# Antibody Fv design against a 4-oxalocrotonate tautomerase-like protein

Target, a 4-oxalocrotonate tautomerase-like domain-containing protein from Eubacteriales: MATIIGVTALPLTKEQQQLCAGVAKGVCDAFHLDINVSSMMLLPSLPPECHGPSVTDQITYFIYTAPNKPDEQKRELVKNVHDATVAVTGDRGKGKVIVIIKEHADNNVGVDGVLRLDAKKS

Starting Fv: VH: QVQLVQSGAEVKKPGSSVKVSCKASGGSIRDFSVSWVRQAPGQGLEWMGWISPGWGLTNYAQKFQGRVIITADESSNTAYMELNSLKSEDTAVYYCAKKKVYYDWSDDSPDIRVLDIWGQGTMVTVSS VL: DIVLTQTPLSLPVSLGDQASISCRSSQSLTYGDGSKFLHWYLQKPGQSPKLLIYKASDRYSGVPDRFSGSGSGTDFTLKISRVEAEDLGVYFCSQDFPSKPTTFGAGTKLELK

Structure prediction before any mutation:
Amino acid sequence: MATIIGVTALPLTKEQQQLCAGVAKGVCDAFHLDINVSSMMLLPSLPPECHGPSVTDQITYFIYTAPNKPDEQKRELVKNVHDATVAVTGDRGKGKVIVIIKEHADNNVGVDGVLRLDAKKS
Amino acid sequence: QVQLVQSGAEVKKPGSSVKVSCKASGGSIRDFSVSWVRQAPGQGLEWMGWISPGWGLTNYAQKFQGRVIITADESSNTAYMELNSLKSEDTAVYYCAKKKVYYDWSDDSPDIRVLDIWGQGTMVTVSS
Amino acid sequence: DIVLTQTPLSLPVSLGDQASISCRSSQSLTYGDGSKFLHWYLQKPGQSPKLLIYKASDRYSGVPDRFSGSGSGTDFTLKISRVEAEDLGVYFCSQDFPSKPTTFGAGTKLELK
């Protein structure tokens, strides 16, 4: 599975569900994951008090996933997320679409108070 | 446990349409994908498409693209499959099935998808 | 589309026999990490299909240990160590290989001699 966090100061209203579905689908298609078990969370429309000036036109996605993703899948993910974003934002998001991929092994993931490293040993 | 109950058998003429319902209980259809699979008499199984109602996403097998419409109504917890421009070779039992996904937060393998819960089937007969 | 070819199409048995069913794929169903995208379903007479084996060899919940699956690449086998009356029906292999549409084999009918 993947955990996806999107953050933007861009004002989004009716487009939020389409953006979430498109981005989540783009990530899952690239990494061969199922969308129904992946998490997508969007923090849209950040007020000016909650961000610096350099990110006013920016959308940033943090993609947390298992290790050892091939570079080819990462290239596809970055393209898919960009295309899904622009399909919703058009010219409003032309500043930057930033994708940061974070890989986490068993020793860096905890679920319900137990490290995955320890849960997989039992 | 999720259960899937389908609408009753139908007899249709060539050129018409059929809409089969699939009502879920024991869980919300918002939380899983519903697949549609058909079986012609004495034949094997043929995947037609799926819907993920919680995401508003559908996917259709290329063979059925343009003839099949898969929808869902979250308020009635029901998925639907509509097949248009019916032919005699569309005579089959139509099943809905729930997708089960085997996944992990830190496994580096692709997710595994199976159909773990099936409806009872709906016989659709197309004849003149 | 990935084609699955099952053999035999009909398998007559006596109760207590060992049964073996083959599924051959038009392309490898073993992913680069070793994961196997081949599953088995049983359709008993007058019933809908039920999941039996997933990932080539893992038994679904409630499936007896007389059922075993094996194989890799393009060649997969389902074995029943001792056939019981409740095992009669049609066995289907299925695949969900990444980025490919789901497909099924034509089925193997397990029936009494």

The site spans a helical face around Ala21, the His32–Met40 stretch, the Ala66–Pro70 loop and a patch formed by Met1, Val111 and Arg116. Binder residues are marked HC (heavy chain) or LC (light chain), and unmarked residues are the target's. Numbering is sequential along each chain.

All structures and effects come from computational prediction, and none has been confirmed by experiment. Each candidate is compared with the parent, the best design so far.

## Around Asn36 and the neighbouring loops

With HC p.Ser52Tyr/p.Asp108Asn, the modelled interaction gets stronger. HC Ser52 hydrogen-bonded to Asn36, whereas the tyrosine bonds to Asp34 and lies across Asp34, Ile35 and Asn36. HC Asn108 switches its hydrogen bond from Asn68 to Lys69 and rests against that lysine. The added packing may outweigh the polar contacts lost elsewhere, including the HC Lys99–Asp34 salt bridge. This candidate becomes the parent.

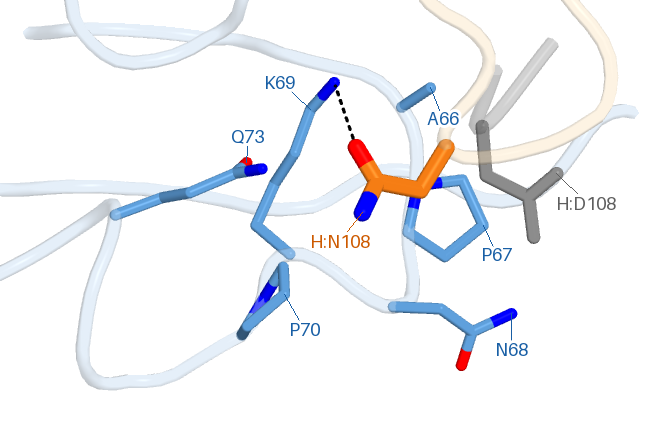
HC p.Asp108Asn beside Asn68 and Lys69, with the old side chain gray, the new one orange and target residues blue. Dashes in these pictures mark polar contacts in a single prediction; a bond that most other predictions lack is treated as absent in the text.

HC p.Leu57Ile with LC p.Pro98Leu leaves the modelled interaction about the same, and the parent stays. HC Ile57 only grazes Ala21 and Lys25, where leucine packed. LC Leu98 meets His32 as proline did, though LC Tyr31 loses its hydrogen bond there. These hydrophobic swaps appear tolerable together.

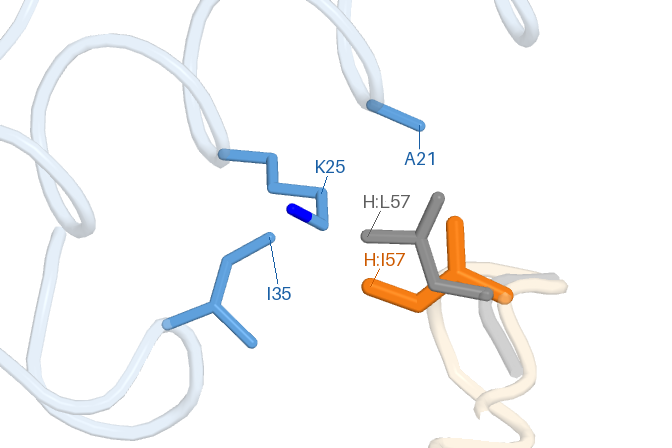
HC p.Leu57Ile near Ala21, Lys25 and Ile35.

HC p.Gly56Val/p.Tyr103Ser strengthens the modelled interaction. Valine reaches Gln17, where glycine had no lasting contact, while serine gives up most of the tyrosine's contact with Val37. HC Asp107 and HC Asn108 both engage Asn68, so the smaller residue may let CDR-H3 settle differently. Both mutations are carried forward.

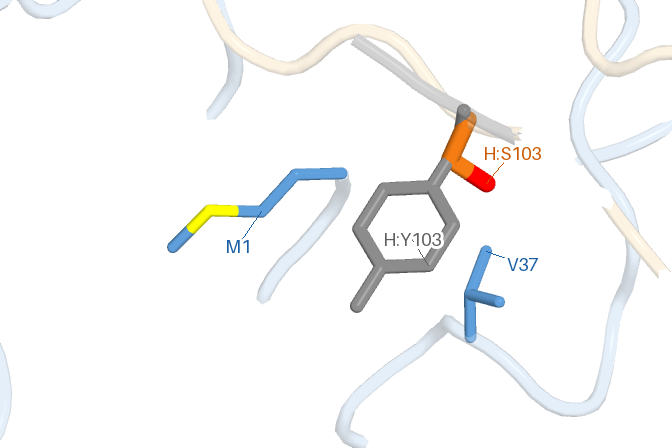
HC p.Tyr103Ser near Met1 and Val37.

Under HC p.Tyr52Ser/p.Ser103Tyr, the modelled interaction gets much weaker. These reversions restore several starting contacts, including HC Tyr103 against Met1 and Val37. However, the ring covering Asp34–Asn36 is gone and the hold on Asn68 and Lys69 loosens, which probably costs more. The parent is kept.

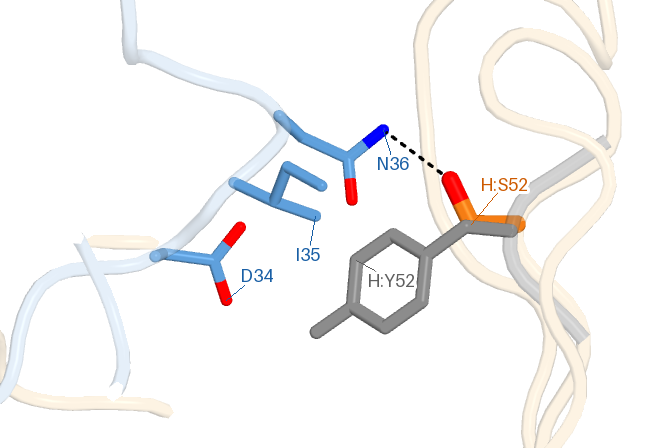
HC p.Tyr52Ser beside Asp34, Ile35 and Asn36.

The next candidate, HC p.Ser106Met/p.Asp111Glu, has a weaker modelled interaction and is dropped. Methionine packs against Arg116, where serine only skimmed nearby residues. Glutamate keeps the backbone bond to His32, but loses the bond to the Asp34 backbone and brings its charge close to that aspartate. Repulsion is a plausible cause, though contacts with Asn68 also disappear.

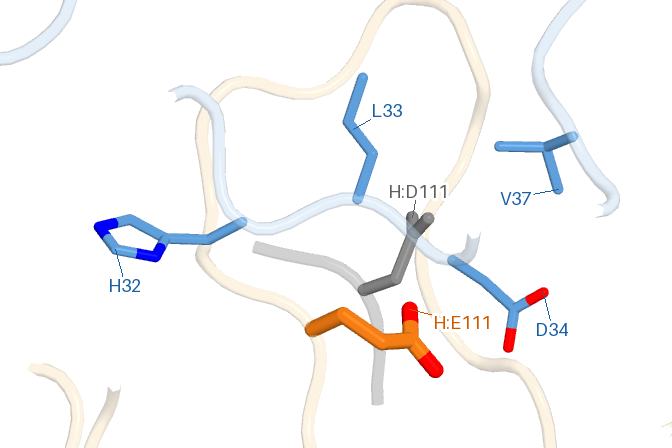
HC p.Asp111Glu alongside His32, Leu33 and Asp34.

## The helical face and the Met1 patch

HC p.Trp55Phe/p.Trp105Tyr weakens the modelled interaction sharply. HC Phe55 still touches Cys20, Ala21, Ala24 and Ile35, but loses Met40 and the hydrogen bonds to Gln17 and Asn36. HC Tyr105 retains Arg116 while losing Met1 and Val111. The smaller rings seem to fill these surfaces poorly, and neither is kept.

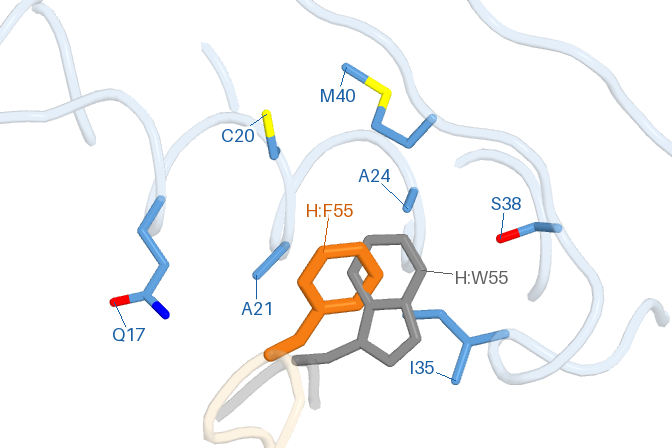
HC p.Trp55Phe among Cys20, Ala21, Ala24, Ile35 and Met40.

For HC p.Leu57Ser with LC p.Pro98Val, the modelled interaction is far weaker, so the parent stands. Serine abandons Ala21 and Lys25, and HC Tyr52 stops packing against Asp34, while LC Val98 still meets His32. Given the earlier tolerance of isoleucine, HC position 57 may need hydrophobic bulk, although the valine could contribute to the loss.

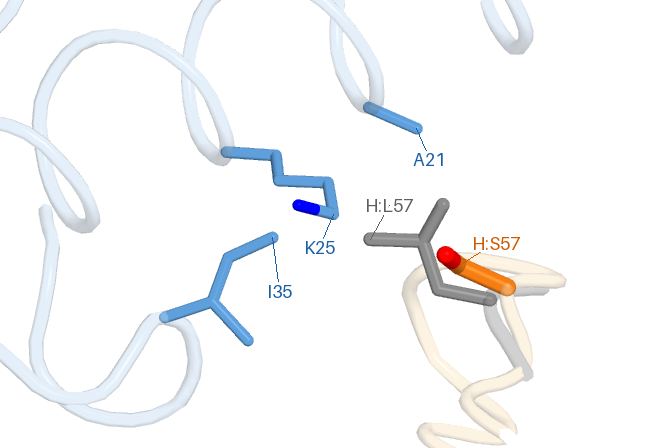
HC p.Leu57Ser near Ala21, Lys25 and Ile35.

HC p.Phe32Asp/p.Trp55Asp makes the modelled interaction much weaker and is discarded. The complex cannot be placed reliably, so the new contacts are unknown. HC Phe32 only brushed Asn36, but HC Trp55 covered a largely nonpolar surface that would be expected to suit a carboxylate badly.

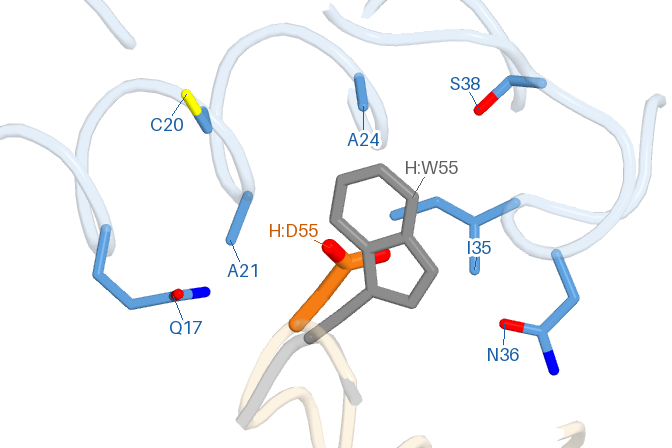
HC p.Trp55Asp laid onto the parent's pose, near Ala21, Ala24 and Ile35.

## The edges of CDR-H2 and CDR-H3

With HC p.Ser103Asn/p.Asp107Arg, the modelled interaction weakens. Asparagine, like serine, makes only glancing contact around Val37. Arginine loses the aspartate's hydrogen bond to Asn68 and merely brushes Ala66, which may account for the decline. The parent is retained.

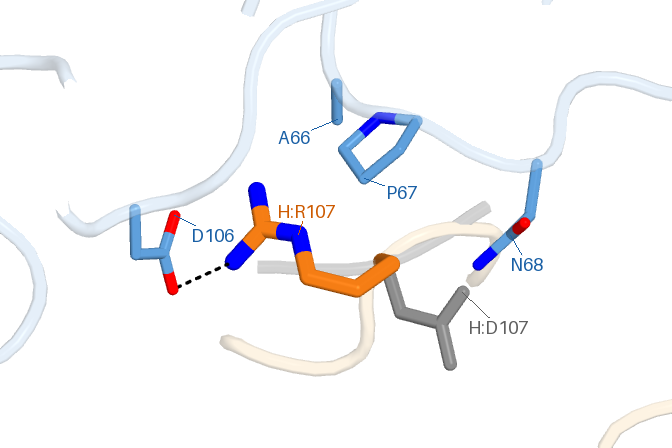
HC p.Asp107Arg near Ala66, Pro67 and Asn68.

HC p.Gly54Asp/p.Asp104Ser gives a far weaker modelled interaction and is set aside. No dependable binding position emerges. HC Gly54 hardly reached Gln17 and HC Asp104 had no stable contact, so contacts do not explain the result. Losing glycine might distort the turn that carries HC Trp55.

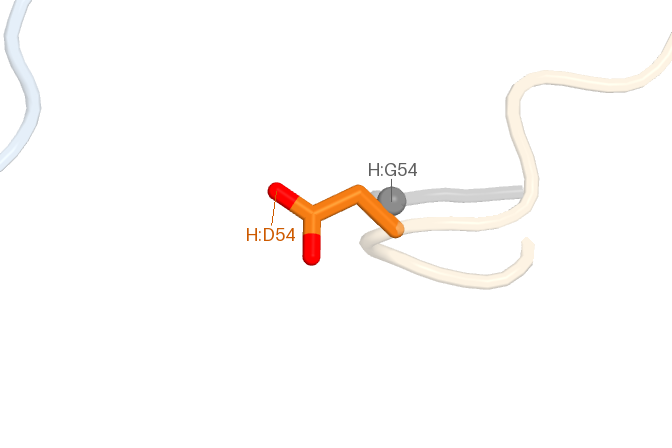
HC p.Gly54Asp laid onto the parent's pose, with no target residue close enough to draw.

The modelled interaction gets much weaker with HC p.Trp55Ile/p.Trp105Tyr, and the parent stays. The placement is too uncertain to read new contacts. Both tryptophans are again removed, from the helical face and the Met1 patch, and the result suggests that smaller hydrophobic or aromatic residues cannot replace the pair.

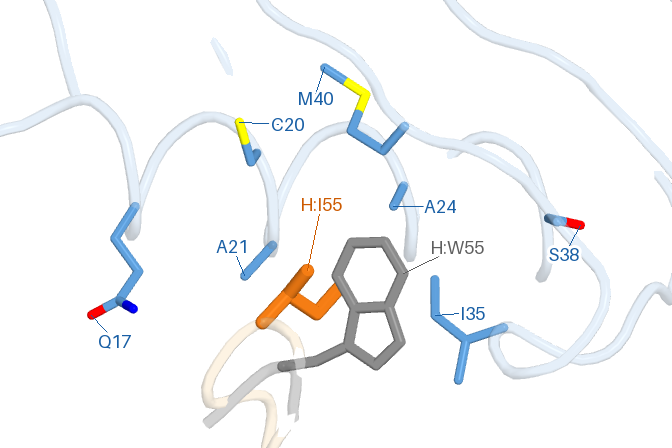
HC p.Trp55Ile near Ala21, Ala24, Ile35 and Met40.

After HC p.Asp31Glu/p.Asp104Gln, the modelled interaction is essentially unchanged. HC position 31 skims Asn36 with either acid, and HC position 104 has no persistent partner before or after. Both look peripheral in this parent, which is kept.

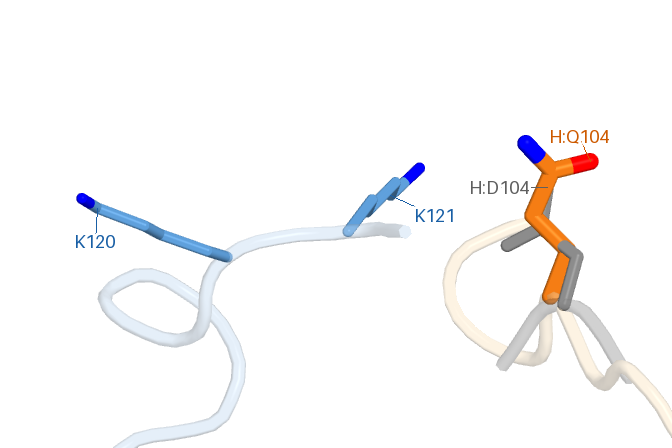
HC p.Asp104Gln near Lys120 and Lys121.

## Along His32–Val37

HC p.Lys99Ser/p.Asp111Ser makes the modelled interaction stronger. HC position 99 has no steady contact either way. HC Ser111 preserves the aspartate's backbone bond to His32, packing against Leu33 and Asp34, and bond to the Asp34 backbone. Packing at Cys20 and His32 thins elsewhere, so contacts alone do not explain the gain. Removing negative charge beside Asp34 may help, consistent with the glutamate result. This candidate becomes the parent.

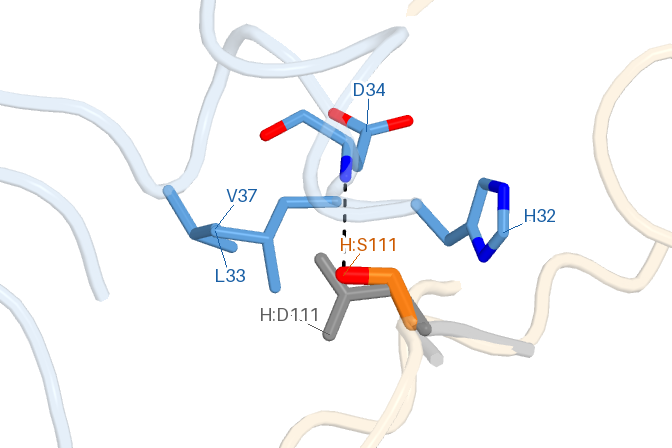
HC p.Asp111Ser alongside His32, Leu33 and Asp34.

HC p.Ser33Leu/p.Lys100Ala greatly weakens the modelled interaction and is not kept. The predicted arrangement becomes unreliable, although HC Ser33 only grazed Asn36 and HC Lys100 had no lasting contact. Crowding or altered loop support is possible, but the contacts cannot say.

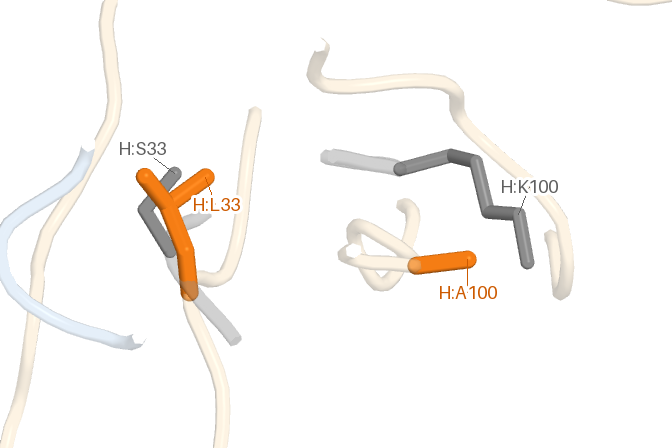
HC p.Ser33Leu/p.Lys100Ala, with no target residue close enough to draw.

With HC p.Tyr52Ser/p.Trp105Phe, the modelled interaction gets weaker, and the parent stands. Serine again trades broad coverage of Asp34–Asn36 for a hydrogen bond to Asn36. Phenylalanine keeps Met1 and Arg116 but misses Val111. Either loss of surface could be responsible, and some starting contacts return without making up for it.

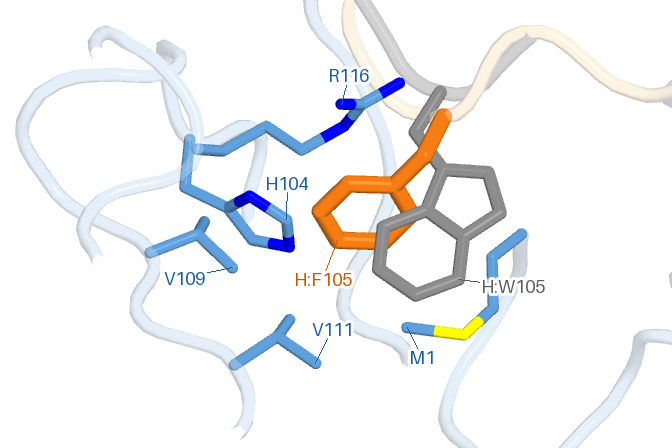
HC p.Trp105Phe near Met1, Val111 and Arg116.

## What the predictions favor

The best design carries HC p.Ser52Tyr/p.Gly56Val/p.Lys99Ser/p.Tyr103Ser/p.Asp108Asn/p.Asp111Ser. Its modelled interaction is far stronger than the starting design's, and the interface is predicted with confidence.

Final Fv: VH: QVQLVQSGAEVKKPGSSVKVSCKASGGSIRDFSVSWVRQAPGQGLEWMGWIYPGWVLTNYAQKFQGRVIITADESSNTAYMELNSLKSEDTAVYYCAKSKVYSDWSDNSPSIRVLDIWGQGTMVTVSS VL: DIVLTQTPLSLPVSLGDQASISCRSSQSLTYGDGSKFLHWYLQKPGQSPKLLIYKASDRYSGVPDRFSGSGSGTDFTLKISRVEAEDLGVYFCSQDFPSKPTTFGAGTKLELK

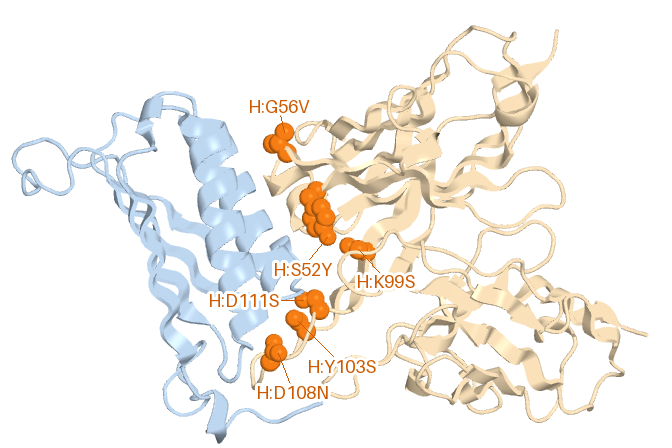
The final complex, with the target pale blue, the binder pale orange and side chains that differ from the start as orange spheres.

Mutations always came in pairs, so individual preferences remain inferences. The predictions favor large aromatics at the core: HC Tyr52 over Asp34–Asn36, HC Trp55 against Ala21, Ala24, Ile35 and Met40, and HC Trp105 against Met1, Val111 and Arg116. A hydrophobic residue at HC position 57 suits Ala21 and Lys25.

Polar contacts complete the interface. HC Asp107 and HC Asn108 hold Pro67–Lys69, while HC Arg113 pairs with Asp34. HC Asp104 pairs with Arg116, although it was replaceable in an earlier parent. LC Tyr31 bonds to His32 and Gln73, and LC Pro98 rests on His32. Small, neutral serine is favored at HC positions 103 and 111.

The predictions argue against shrinking the core aromatics, placing acids at HC positions 54, 55 or 111, and putting arginine at HC position 107. They also caution against changing HC Ser33 and HC Lys100 together, however little those residues touch the target.